Side-chain replacements in a nanobody directed at a bacterial DUF5678 domain-containing protein

Target sequence: MNKQELFEKNLVLTTEFSRYVLEHPEVAKRIPKDAVVVILPEYDQELAEENLKIAKARREKDQPLVLVKVEKLAPVRKSRLVRPKVEIASV

Starting nanobody (VHH) sequence: QVKLQESGGGLVQPGESLTLSCAVSVRVSDLIAVGWYRQAPGKQREMVASILMNGQEVYLDSVKGRFTVSRDNTKNTVKLQMNSLKPEDTAIYYCNAYDLLRGELYQYWGQGTQVTVSS

Here is the predicted structure of the unmutated complex.
């Protein structure tokens, strides 16, 4: 996995986790202040393994490690049109 | 609206070091990601080093071990320490940030600072 792809995939995960925490403040309360938080996408084992490796390397002695296991991402926004009819009109 | 202002660019000889600094108009700890991109003449802009909100750092392979990205939440700055500079590192360096505002992700750029490593 190249580094630009690694960054972009983790940007999505970080963004979506931030959105989730905003909607679920009880989750924020469960995260220790100094924790290393790592997001582990179960649908992308290579990315999950790389993220865990990086998190373990960053972790200081006695620092909590919080695992955010993600089964899947919901689809990105789709068009709300249902079976539109597309016609070319004769002038 | 996030404003980014770079400083610290200049002309150096191969093997020397430079530190780039980026002043950020908001709390840097609130940003989804911050980092540095560069663009050499005639080339596409490329990510050099970035820090995600959770502290994860990502480096371009050609700079790994020579460059270090960091953020200072007290001073609201992002820094790029560039060691063992090579002529190939000559480029305009841009500070970059991603901010989540009202559920929407926005990307911001600084104006750039020139780094020139003499051949």
């Amino acid at each position: 996995m190249n580094k630009q792809e690694l960054f972009e995939k983790n940007l999505v995960l970080t963004t979506e986790f931030s959105r989730y925490v905003l909607e679920h403040p009880e989750v924020a309360k469960r995260i220790p202040k100094d924790a290393v938080v790592v997001i582990l996408p179960e649908y992308d084992q290579e990315l999950a393994e790389e993220n865990l490796k990086i998190a373990k390397a960053r972790r200081e002695k006695d620092q909590p490690l919080v695992l955010v296991k993600v089964e899947k991402l919901a689809p990105v926004r789709k068009s709300r049109l249902v079976r539109p009819k597309v016609e070319i009109a004769s002038v | 609206q996030v404003k980014l202002q770079e400083s610290g660019g200049g002309l150096v000889q191969p093997g020397e070091s430079l530190t780039l600094s980026c002043a950020v108009s908001v709390r840097v700890s609130d940003l989804i990601a911050v980092g540095w991109y560069r663009q050499a003449p005639g080339k596409q802009r490329e990510m050099v080093a970035s820090i995600l909100m959770n502290g994860q750092e990502v480096y371009l392979d050609s700079v790994k071990g020579r460059f270090t990205v960091s953020r200072d939440n007290t001073k609201n700055t992002v820094k790029l320490q560039m060691n063992s500079l090579k002529p190939e590192d000559t480029a305009i360096y841009y500070c970059n940030a991603y901010d989540l505002l009202r559920g929407e992700l926005y990307q911001y750029w600084g104006q750039g600072t020139q780094v020139t490593v003499s051949s």

Residues are numbered sequentially along each chain, not by an antibody scheme. All structures and changes in binding described here were predicted, and none was measured.

The site was mainly a helical face of the target running from K3 to R19. In the starting model, nanobody CDR2 lay over target K3 to L11 and reached across to target V37, I54 and R58. CDR1 met target F7, T14 and T15, while CDR3 spanned target F7 to R19 and extended to R77. Each variant was built from, and compared with, the best design so far, called the reference. All replacements were in the nanobody.

1. L52Q replaced a CDR2 leucine that rested against target F7, N10 and L11. Predicted binding was much weaker, and the reference was unchanged. The variant could not be placed reliably on the target, so its contacts are unknown. A polar amide is probably a poor substitute for leucine between two hydrophobic target side chains.

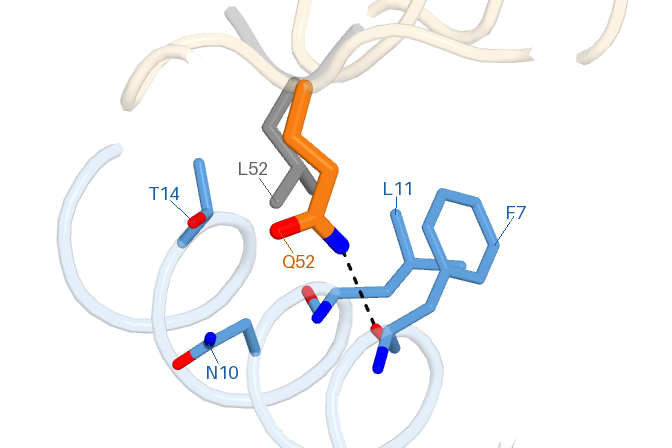
L52Q with target F7, N10, L11 and T14, with the old side chain in gray, the new one in orange and target residues in blue. Each close-up shows one of several predicted models, with close polar atoms joined by dashes; the text goes by what most predictions agree on, which may be fewer bonds.

2. Q56M/R102G changed a CDR2 glutamine lying against target I54 and a CDR3 arginine with no persistent target contact. The pair was predicted to improve binding and became the reference. M56 kept target I54 and added L6 and N10, while G102 made no lasting contact. The flexible, nonpolar methionine plausibly filled this space better, although the two replacements were not tested separately.

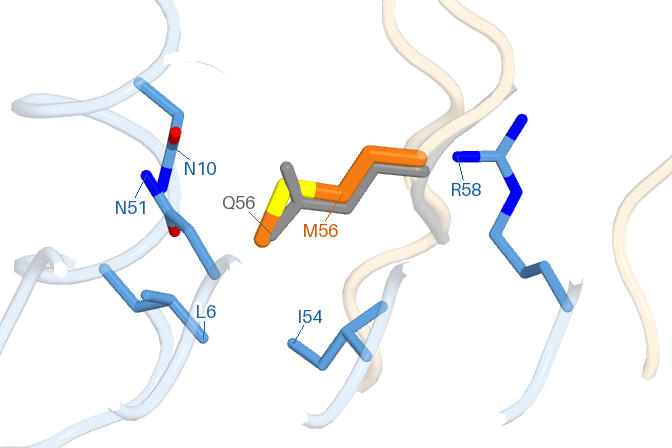
Q56M with target L6, N10, N51, I54 and R58.

3. L100Q altered a CDR3 leucine that sat on target S18 and R19. The predicted effect was negative, and L100 was kept. Glutamine lay against target T15 instead of either former partner. Arginine has a nonpolar stretch beneath its charged tip, and leucine may have covered this better than an amide could.

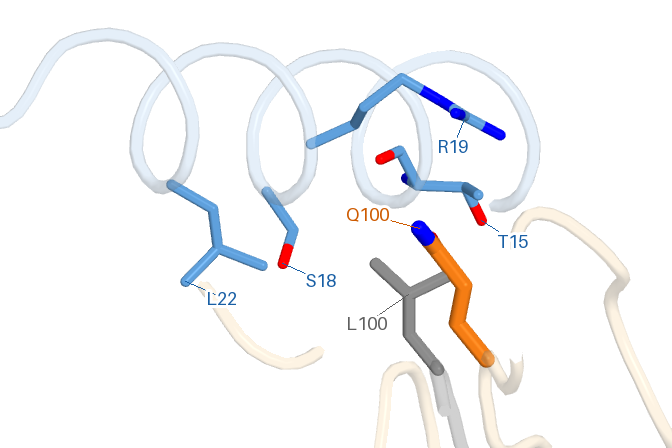
L100Q with target T15, S18, R19 and L22.

4. In N54D/E104Q, the CDR2 asparagine had hydrogen-bonded to the backbone of target V37 and, through its own backbone, to target R58. The CDR3 glutamate had formed a salt bridge with target R77. The modelled interaction got much weaker, and neither replacement was retained. D54 kept only the R58 bond, Q104 merely grazed target R19, and nanobody I32 lost target T15. Aspartate brings a charge and lacks asparagine's hydrogen-bond donor, which may be costly beside target V37, but its share was not isolated.

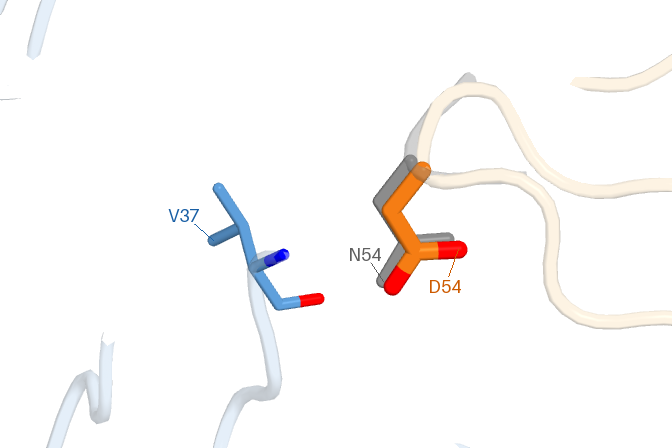
N54D with target V37.

5. M53L exchanged a CDR2 methionine that only brushed target T14 and S18. It was predicted to be neutral, so M53 stayed. Leucine made the same marginal contacts, and nanobody I32 lost target T15 at no evident cost. Position 53 seemed too peripheral for a swap between nonpolar residues to matter.

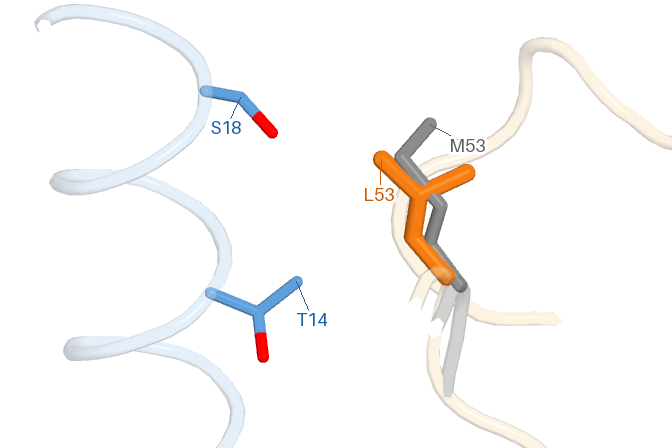
M53L with target T14 and S18.

6. V58W enlarged a CDR2 valine nestled against target K3, L6 and F7. This was predicted to impair binding severely and was discarded. No dependable binding arrangement emerged. The indole ring was probably too large for the space against the target helix.

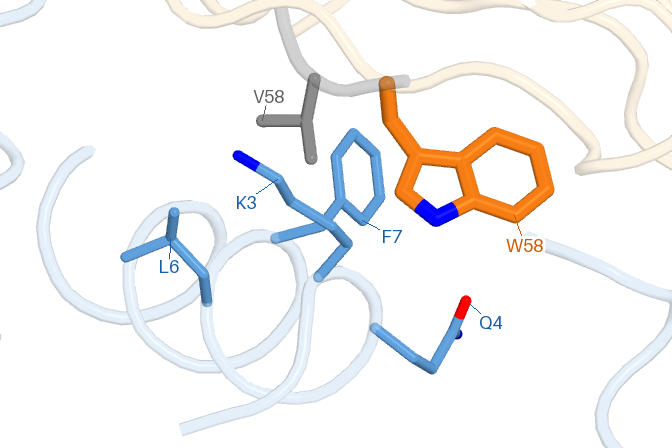
V58W with target K3, Q4, L6 and F7.

7. V58I added one carbon to the same valine, beside target K3, L6 and F7. Predicted binding was stronger, and the variant became the reference. Isoleucine touched the same three residues, so the gain likely came from a snugger fit that preserved the branched shape of valine.

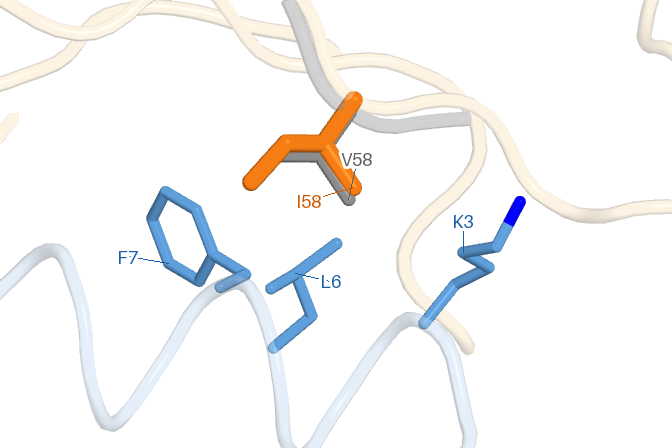
V58I with target K3, L6 and F7.

8. M56R put arginine in place of the CDR2 methionine contacting target L6, N10 and I54. The predicted effect was strongly negative, and M56 was kept. The position of the variant on the target was uncertain. A positive charge presumably suited neither the hydrophobic target L6 and I54 nor the nearby target R58.

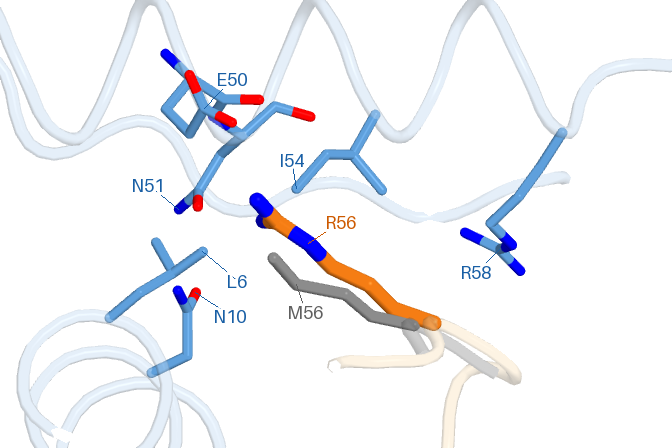
M56R laid onto the earlier design's pose, with target L6, N10, E50, N51, I54 and R58.

9. Y59W/Y98T replaced two tyrosines, one in CDR2 that skimmed target K3 and one in CDR3 that pressed against target F7 and L11. Together they were predicted to be highly deleterious, and the reference stood. The modelling gave no trustworthy complex. Removing the ring from the hydrophobic patch at position 98 is a plausible cause, but the bulkier W59 may also have contributed.

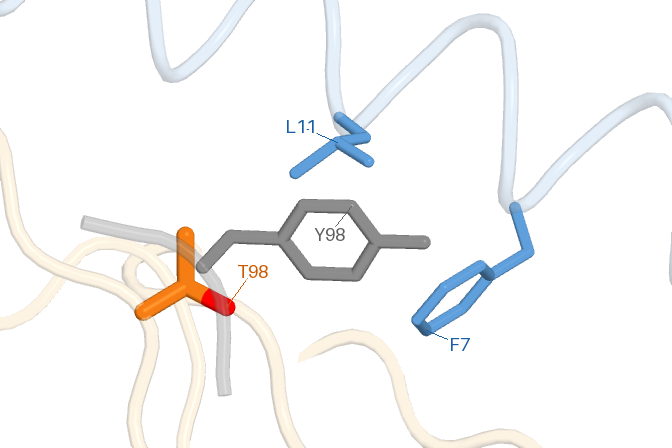
Y98T with target F7 and L11.

10. N54L replaced the CDR2 asparagine that hydrogen-bonded to the target V37 backbone and to target R58. The modelled interaction got stronger, and L54 entered the reference. Leucine gave up the V37 bond, kept its backbone bond to target R58, and settled against target F17, V37 and I39. Covering this hydrophobic cluster apparently outweighed the lost hydrogen bond.

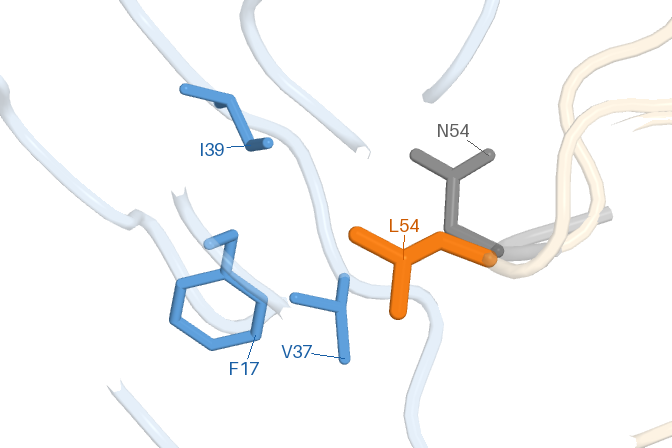
N54L with target F17, V37 and I39.

11. I58F introduced a ring where the CDR2 isoleucine met target K3, L6 and F7. It was predicted to impair binding and was not adopted. Phenylalanine kept target L6 and F7 but traded K3 for N10, and nanobody framework residue M47 also lost target K3. Taken with V58W, this suggested a space better sized for isoleucine than for an aromatic ring.

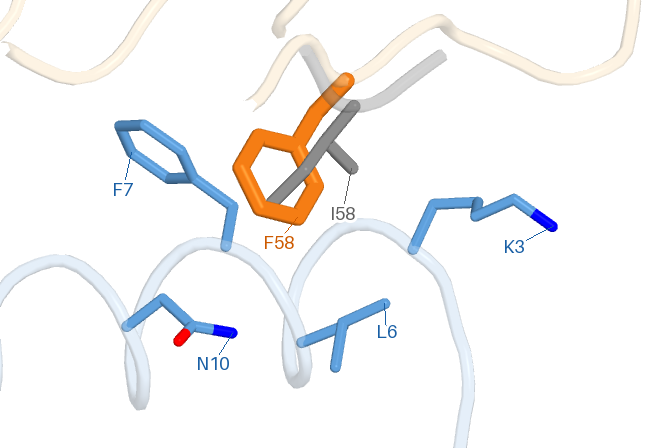
I58F with target K3, L6, F7 and N10.

12. L100K placed lysine at the CDR3 position where leucine covered target S18 and R19. Predicted binding was weaker, so leucine remained. The lysine lost that packing and brought its positive charge close to target R19. Repulsion may have played a part, but uncharged glutamine had also lost ground, pointing to the missing nonpolar contact as a shared cause.

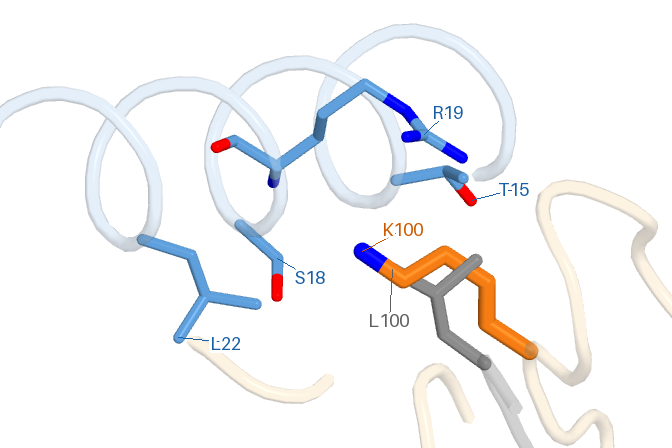
L100K with target T15, S18, R19 and L22.

13. E104D shortened the CDR3 glutamate paired with target R77. Predicted binding was essentially unchanged, and the reference kept E104. Aspartate lost the salt bridge and made only glancing contact with target R19 and R80. The bridge appeared to contribute little, as is common for ion pairs exposed to water.

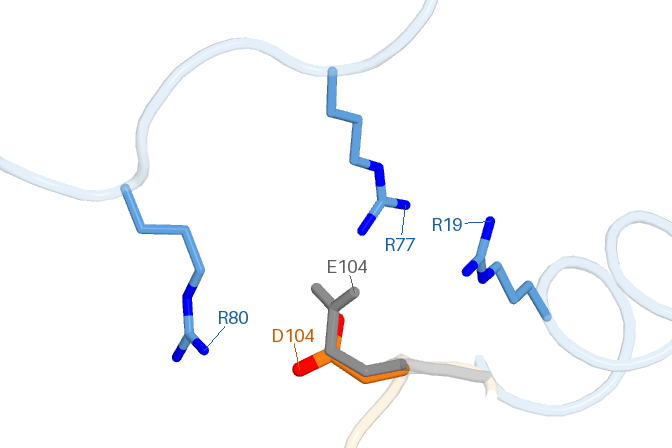
E104D with target R19, R77 and R80.

14. A33P/G103Y changed a CDR1 alanine touching target F7 and a CDR3 glycine whose backbone hydrogen-bonded to target R19. The modelled interaction got far weaker, and both were dropped. P33 added target L11, and Y103 kept the bond while leaning on R19, but the nanobody shifted. Its I32 lost target T14, its L52 lost target L11, and its L54 lost the bond to target R58. Either replacement could have strained the backbone, so the added contacts may have come at the expense of the overall fit.

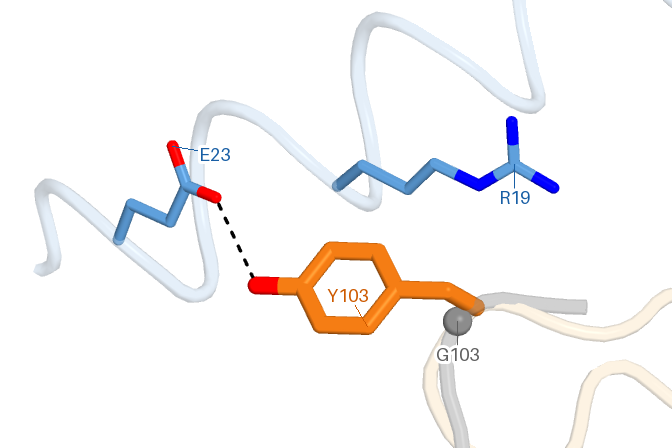
G103Y with target R19 and E23.

15. Y98V/L105F altered two CDR3 residues, the tyrosine against target F7 and L11 and the leucine against target L11. A large negative effect was predicted, leaving the reference as it was. V98 held only target L11, whereas F105 touched L11 and T15. Nanobody I32 lost target T14, and nanobody L54 lost target F17 and V37. As in variant 9, losing the ring at 98 was a likely factor, though again not isolated.

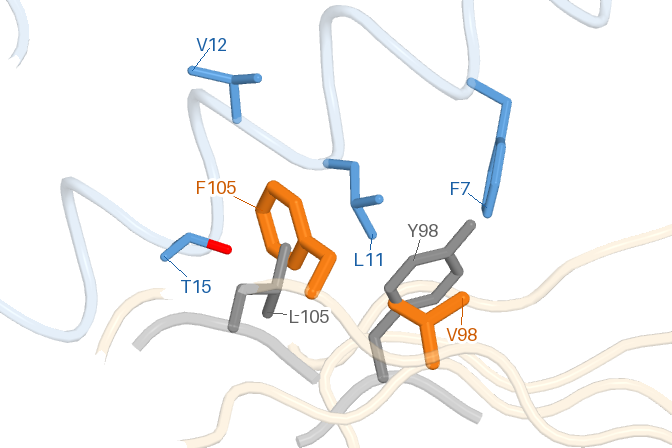
Y98V/L105F with target F7, L11, V12 and T15.

16. I32E/I58G replaced two isoleucines, one in CDR1 on target T14 and T15 and one in CDR2 on target K3, L6 and F7. The combination was predicted to impair binding greatly and was set aside. E32 hydrogen-bonded to target S18 and the T15 backbone, while G58 had no stable contact. Nanobody M47, L54 and M56 lost target K3, F17 and N51, respectively, although M56 and L100 gained target L6 and T15. The new polar bonds probably could not repay the removal of two hydrophobic side chains.

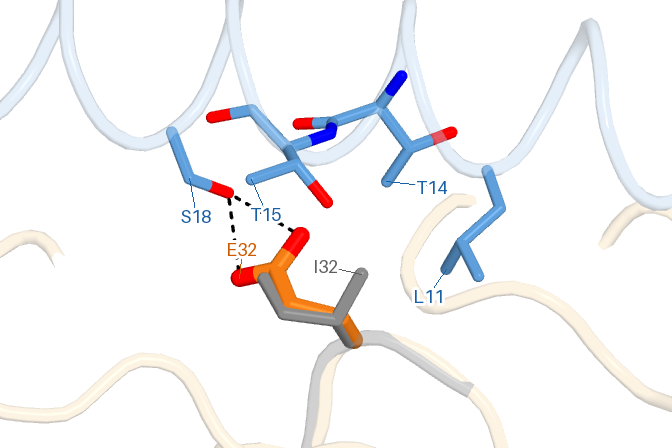
I32E with target L11, T14, T15 and S18.

17. S50G/Y98F trimmed a CDR2 serine touching target F7 and the CDR3 tyrosine touching target F7 and L11. The pair was predicted to be deleterious and was not carried forward. G50 scarcely reached target F7, while F98 kept both partners. The loss may reflect thinner cover of F7, but a role for the tyrosine hydroxyl could not be excluded.

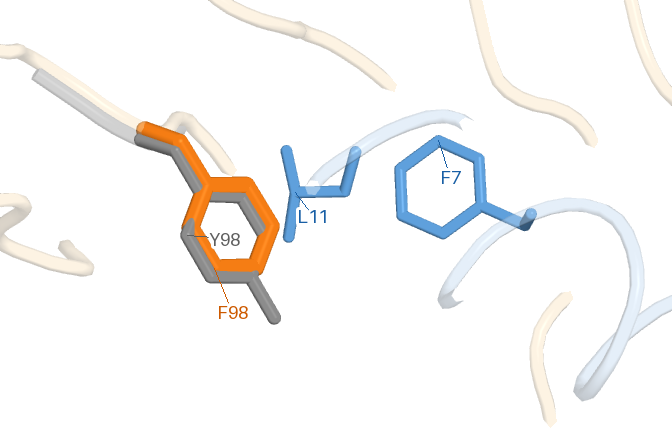
Y98F with target F7 and L11.

18. E104Y put an aromatic residue in place of the CDR3 glutamate bridging to target R77. The predicted effect was negligible, and E104 was kept. Tyrosine lost the bridge and only brushed target R19. This second neutral result at 104 made N54D the likelier, though unconfirmed, source of the loss in variant 4.

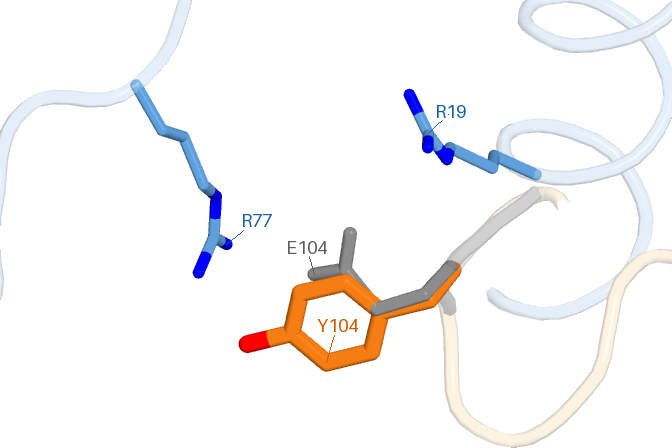
E104Y with target R19 and R77.

The best design overall carried N54L/Q56M/V58I/R102G. Its predicted binding was much stronger than that of the starting nanobody, and its interface was modelled with confidence.

Final sequence: QVKLQESGGGLVQPGESLTLSCAVSVRVSDLIAVGWYRQAPGKQREMVASILMLGMEIYLDSVKGRFTVSRDNTKNTVKLQMNSLKPEDTAIYYCNAYDLLGGELYQYWGQGTQVTVSS

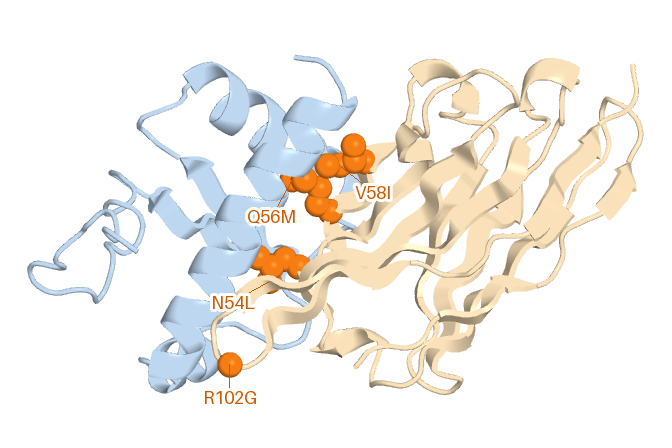
The final complex, with the target in pale blue, the nanobody in pale orange and side chains that differ from the start as orange spheres.

For this target, the predictions favored well-fitted nonpolar side chains, chiefly in CDR2. These were leucine at nanobody position 52 over target F7 and L11, leucine at 54 against target F17, V37 and I39, and isoleucine at 58 against target K3, L6 and F7. Methionine was favored at 56 beside target I54, although it arrived together with R102G. In CDR3, leucine was preferred at 100, over target S18 and R19. Evidence from paired replacements also supported keeping nanobody Y98 and S50 around target F7, I32 on target T14 and T15, and the small A33 and G103. Positions 53 and 104 tolerated the single replacements tried.

The predictions disfavored glutamine at nanobody positions 52 and 100, positive charge at 56 and 100, aromatic rings at 58 and, less certainly, aspartate at 54. Overall, they favored covering the target's hydrophobic patches without crowding them over preserving the side-chain hydrogen bond to target V37 or the salt bridge to target R77.